Client: How does a nanobody grip a site where greasy methionines and leucines lie among charged and amide side chains? My target is the archaeal nascent polypeptide-associated complex protein.

Target: MLGRKMSPRALARTLKRMGITVKEIPDATEVTIRTGTEIIVIEEPKIQVMKMQGEEIFQITGKTVRKPLVVEERIEIPDEDVKLVAEQVGCSLEEAEKALIESKGDIAEAIIRLRAEKK

Starting nanobody: QVQLQESGGGLVQAGGSLRLSCAASGRTSGILIMGWFRQAPGKEREFVAAVILIGGSAYNADSVKGRFTISRDNAKNTVSLQMNSLKPEDTAVYYCAALAFNLEEGEYYLYWGQGTQVTVSS

Consultant: It must cover nonpolar surface without stranding polar groups. All structures and binding effects here are model predictions, so experiments might disagree. Numbering runs sequentially along each chain, not by an antibody scheme.

Client: What does the binder mutation pair Ile52→Tyr/Tyr111→Arg do?

Consultant: It is predicted to be deleterious against the starting design, our initial reference. In CDR2, Tyr52 keeps isoleucine's contacts and hydrogen-bonds to the target's Met52 backbone. In CDR3, Arg111 bonds to target Gly3 but loses Leu2. The pose shifts, perhaps offsetting those new bonds.

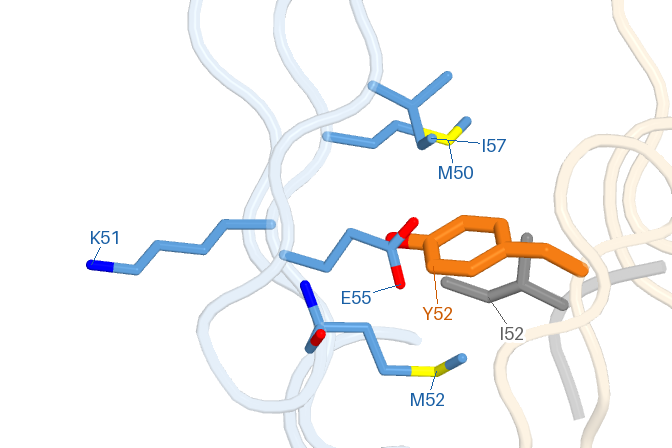
Ile52→Tyr, old side chain gray and new orange, with target Met52, Glu55 and Ile57 in blue. The close-ups each come from a single predicted structure, whose polar contacts are dashed; the text counts only contacts that most of the models share.

Client: And Ser57→Asn/Phe101→Leu?

Consultant: The prediction is deleterious. CDR2 position 57 loses its hydrogen bond to target Glu55, and in CDR3, leucine only grazes target Gln59, where the ring rested.

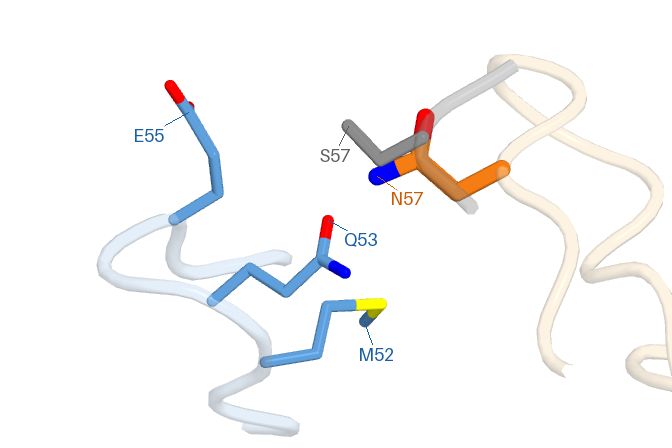
Ser57→Asn beside target Met52, Gln53 and Glu55.

Client: What about Leu99→Asn/Tyr109→Leu, both in CDR3?

Consultant: This candidate is predicted to be strongly deleterious, with no reliable placement. In the reference, Leu99 meets the target's helical Leu11 and Leu15, while Tyr109 lies along target Gly3 to Lys5. An amide plausibly suits those leucines poorly.

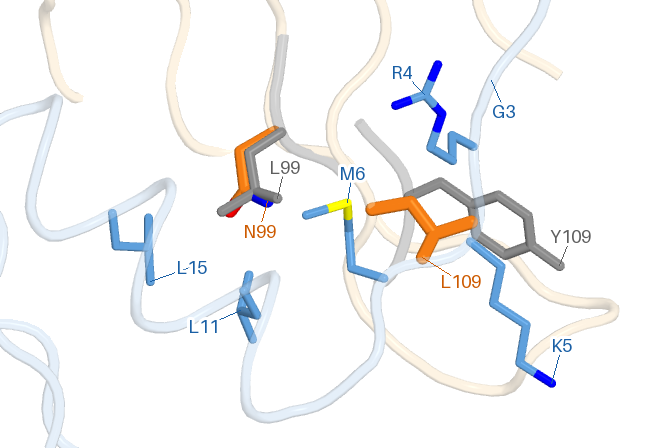
Leu99→Asn/Tyr109→Leu overlaid on the earlier pose, with target Lys5, Leu11 and Leu15.

Client: How does Tyr59→His/Tyr111→Leu fare?

Consultant: It comes out neutral in the predictions, so the reference stays. CDR2's His59 gives up target Met18 and Gly19 but hydrogen-bonds to Gln53, possibly an even trade. Leu111 retains target Gly3.

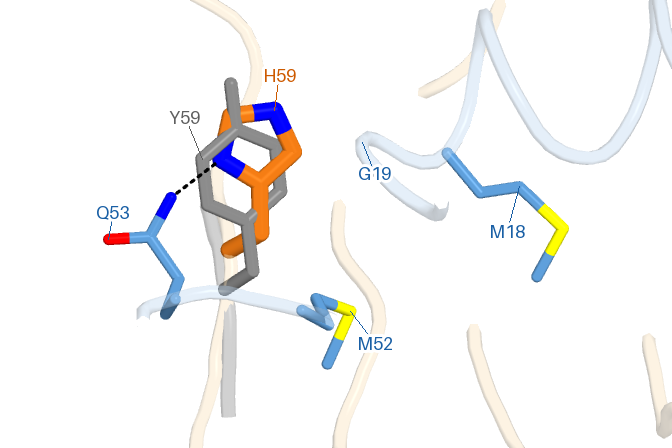
Tyr59→His with target Met18, Gly19, Met52 and Gln53.

Client: And Ile33→Val/Leu99→Asp?

Consultant: A strongly deleterious effect is predicted, and no trustworthy pose emerges. CDR1's Ile33 originally touches target Ile20, but I suspect the larger cost is putting aspartate's charge against the target's leucines.

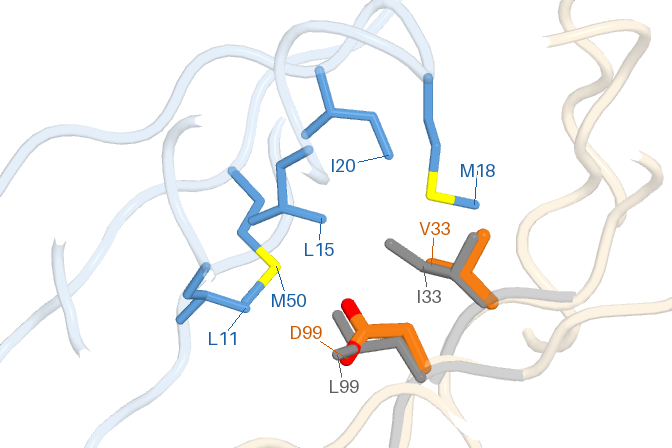
Ile33→Val/Leu99→Asp overlaid on the earlier pose, with target Leu11, Leu15 and Ile20.

Client: What of Ser57→Asn/Tyr108→Phe?

Consultant: That is predicted to be deleterious. Asn57 keeps the bond to target Glu55 this time. CDR3's Phe108 still covers target Leu11 and Met50 but, lacking a hydroxyl, loses the hydrogen bond to Gln48. Either mutation could be responsible.

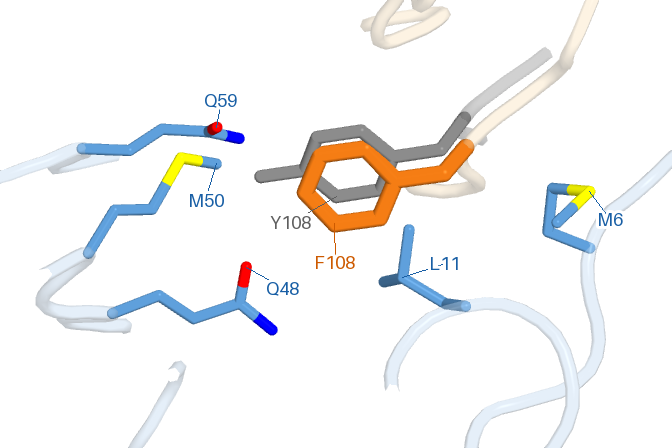
Tyr108→Phe among target Met6, Leu11, Gln48 and Met50.

Client: How about Ile33→Val/Gly106→Phe?

Consultant: This pair is predicted to be beneficial and becomes the reference. Where glycine made no lasting contact, CDR3's Phe106 spreads across the target's strands at Lys46, Ile47, Gln48, Gln59 and Thr61. Even polar side chains offer carbon surface for a ring. Position 33 moves from target Ile20 to Met50 and Met52. Valine's acceptance here also points toward Asp99 as the earlier problem.

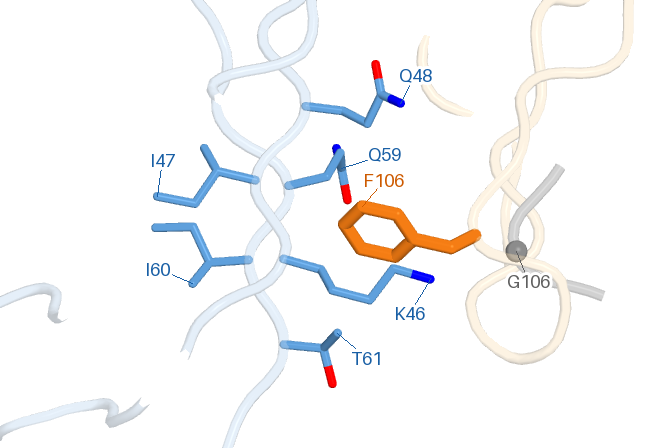
Gly106→Phe, the old binder overlaid on the new pose, with target Lys46, Gln48, Gln59 and Thr61.

Client: What happens with Phe101→Ala/Leu110→Phe?

Consultant: The predicted effect is deleterious. Alanine hardly reaches target Gln59. CDR3's Phe110 adds target Met6 to leucine's Thr14 and Met18, so either that gain is insufficient or the bulk itself is unwelcome.

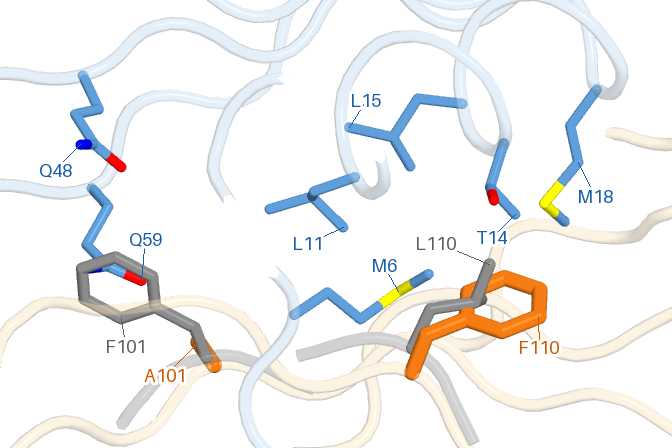
Phe101→Ala/Leu110→Phe with target Met6, Thr14, Met18 and Gln59.

Client: And Leu99→Gly/Leu110→Tyr?

Consultant: It is predicted to be severely deleterious, leaving the pose uncertain. Glycine removes the side chain that covered target Leu15, Ile20 and Met50, probably hollowing the interface, though Tyr110 may contribute.

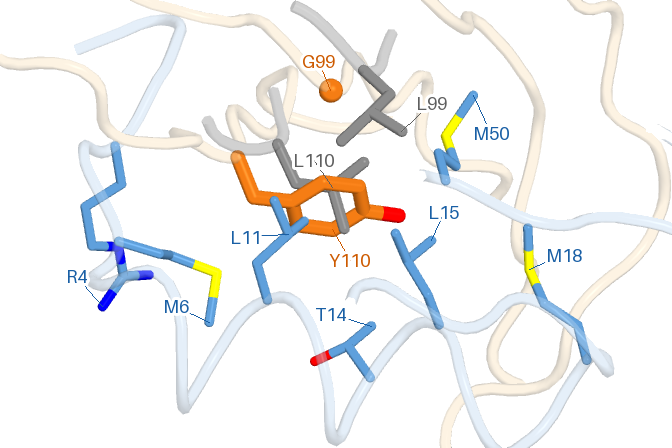
Leu99→Gly/Leu110→Tyr with target Thr14, Leu15, Met18 and Met50.

Client: What about Tyr108→Met/Tyr111→Gln?

Consultant: Neutral is the prediction, and neither is kept. Met108 loses target Val22 but preserves Gln48 and Met50, suggesting a flexible hydrophobe can substitute. Gln111 lets go of target Gly3 without evident cost.

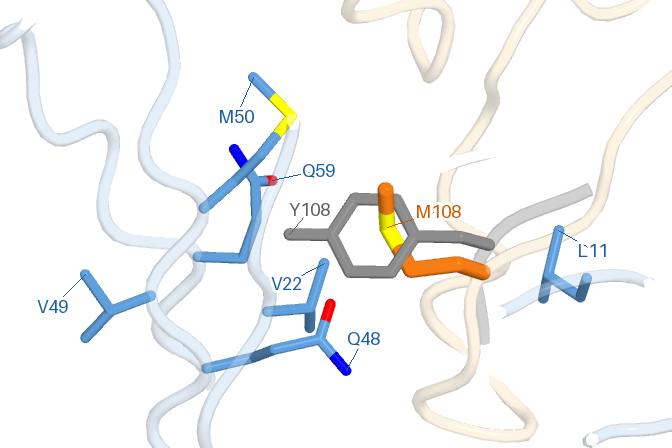
Tyr108→Met near target Val22, Gln48 and Met50.

Client: And Val33→Pro/Leu110→Met?

Consultant: This candidate is predicted to be deleterious. Pro33 exchanges target Met52 for Ile20, while Met110 leaves the target's helical Thr14 and Met18 for Met6. Reduced helix coverage or proline's constrained backbone could explain it.

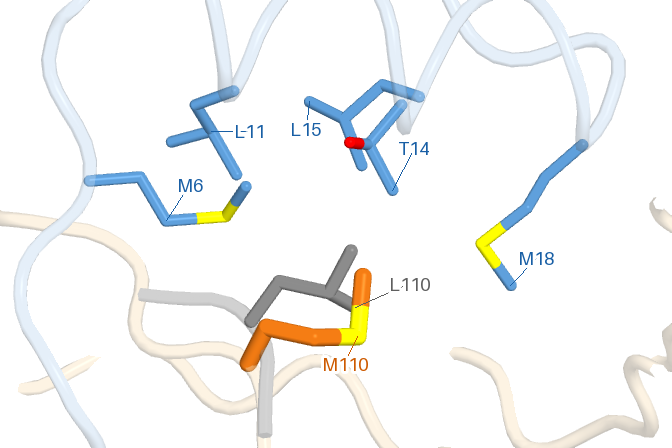
Leu110→Met with target Met6, Thr14 and Met18.

Client: How does Phe106→Leu/Tyr109→Asp do?

Consultant: Predictions make it deleterious. Leu106 merely brushes target Lys46 and Thr61, apparently unable to replace the broad ring. Asp109 scarcely meets target Lys5, tyrosine's former partner, despite their opposite charges.

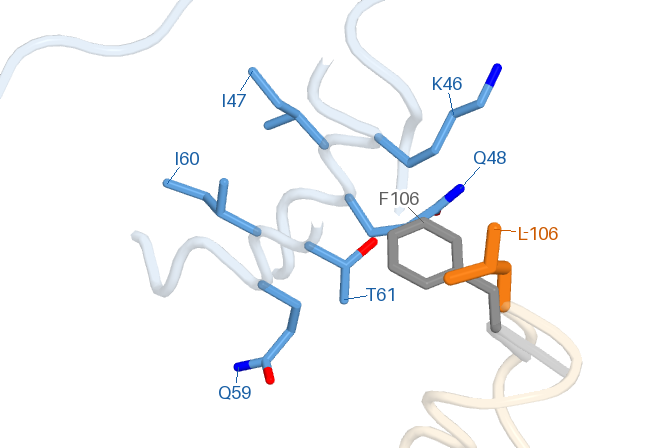
Phe106→Leu with target Lys46, Gln48, Gln59 and Thr61.

Client: What of Leu32→Gln/Phe101→Tyr?

Consultant: Together they are predicted to be deleterious. CDR1's Gln32 gains target Met50 and a hydrogen bond to Gln59, and Tyr101 adds target Gln48. However, binder Phe106 loses target Ile47, Gln48 and Gln59, which suggests competition for one surface.

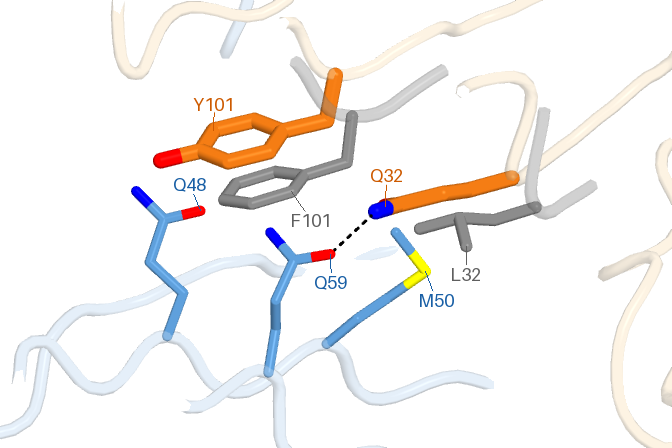
Leu32→Gln/Phe101→Tyr beside target Gln48, Met50 and Gln59.

Client: And Gly55→Ser/Tyr108→Trp?

Consultant: A beneficial effect is predicted, and both join the reference. CDR2's Ser55 supplies a hydrogen bond to target Glu55 that glycine lacked. Tryptophan's larger ring keeps target Val22, Gln48 and Met50 while reaching Leu11. Their contributions cannot be separated.

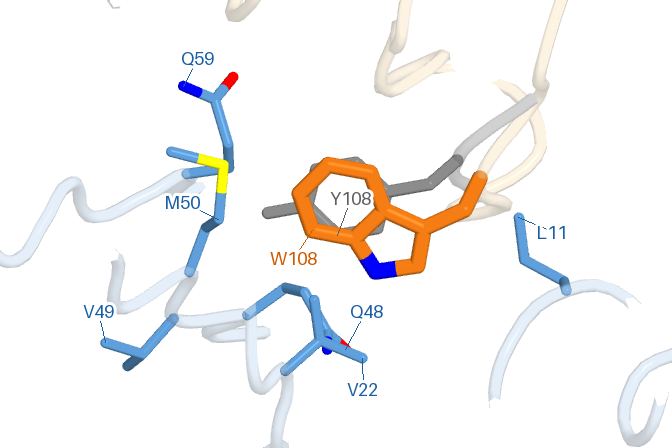
Tyr108→Trp among target Leu11, Val22, Gln48 and Met50.

Client: What about Ile54→Phe/Phe101→Val?

Consultant: That pair is predicted to be deleterious. In CDR2, Ile54 only skimmed target Ile57, and phenylalanine finds no steady partner. The smaller Val101 keeps target Gln59 but loses Gln48.

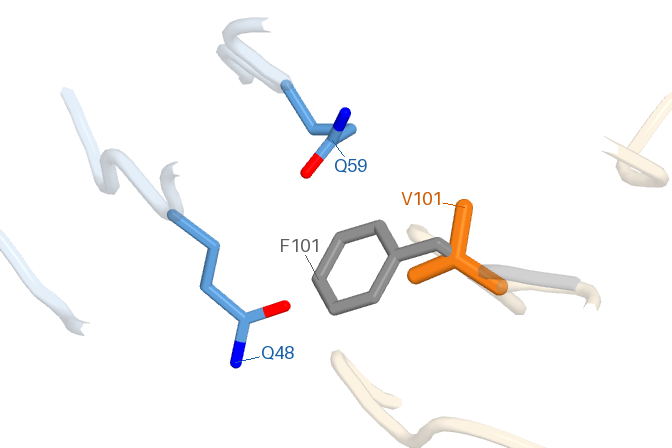
Phe101→Val beside target Gln48 and Gln59.

Client: And Ile52→Leu/Tyr109→Ser?

Consultant: This is predicted to be beneficial, and the reference takes both. Leu52 swaps target Met52 for Ile57 while keeping Glu55, and binder Tyr59 settles onto target Met18 and Gly19. Ser109 releases target Lys5. Leucine's different branching may seat CDR2 better, but the contacts give no clear explanation.

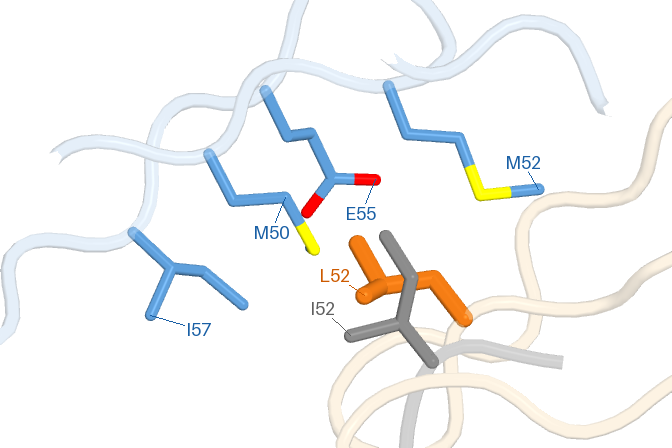
Ile52→Leu with target Met52, Glu55 and Ile57.

Client: Which design is best overall?

Consultant: That one, carrying Ile33→Val/Ile52→Leu/Gly55→Ser/Gly106→Phe/Tyr108→Trp/Tyr109→Ser. It is predicted to be far better than the start, with a confidently modelled interface.

Final nanobody: QVQLQESGGGLVQAGGSLRLSCAASGRTSGILVMGWFRQAPGKEREFVAAVLLISGSAYNADSVKGRFTISRDNAKNTVSLQMNSLKPEDTAVYYCAALAFNLEEFEWSLYWGQGTQVTVSS

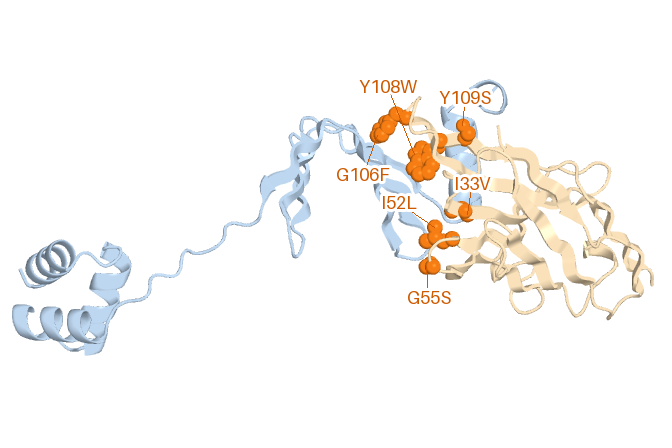
The final complex, target pale blue and binder pale orange, with side chains that differ from the start as orange spheres.

Client: So what does this target want?

Consultant: The predictions favor nonpolar cover for its helical region: binder Leu99 against target Leu15 and neighboring Ile20, Leu110 against target Leu11 and Thr14, and framework Phe37 and Phe47 around target Met18. On the strands they favor broad rings, with binder Phe101, Phe106 and Trp108 over target Gln48 and Gln59, although methionine seems tolerable at 108. They also favor aliphatic side chains at binder positions 33 and 52, and small hydrogen-bond donors at 55 and 57 facing target Glu55. The binder's tyrosines at 109 and 111 look dispensable.

Because the mutations come in pairs, these preferences are inferences. Above all, the predictions argue against polarity, charge or a missing side chain at 99. They also discourage shrinking the rings at 101 and 106, replacing Leu110, and adding hydrogen bonds at the expense of existing packing.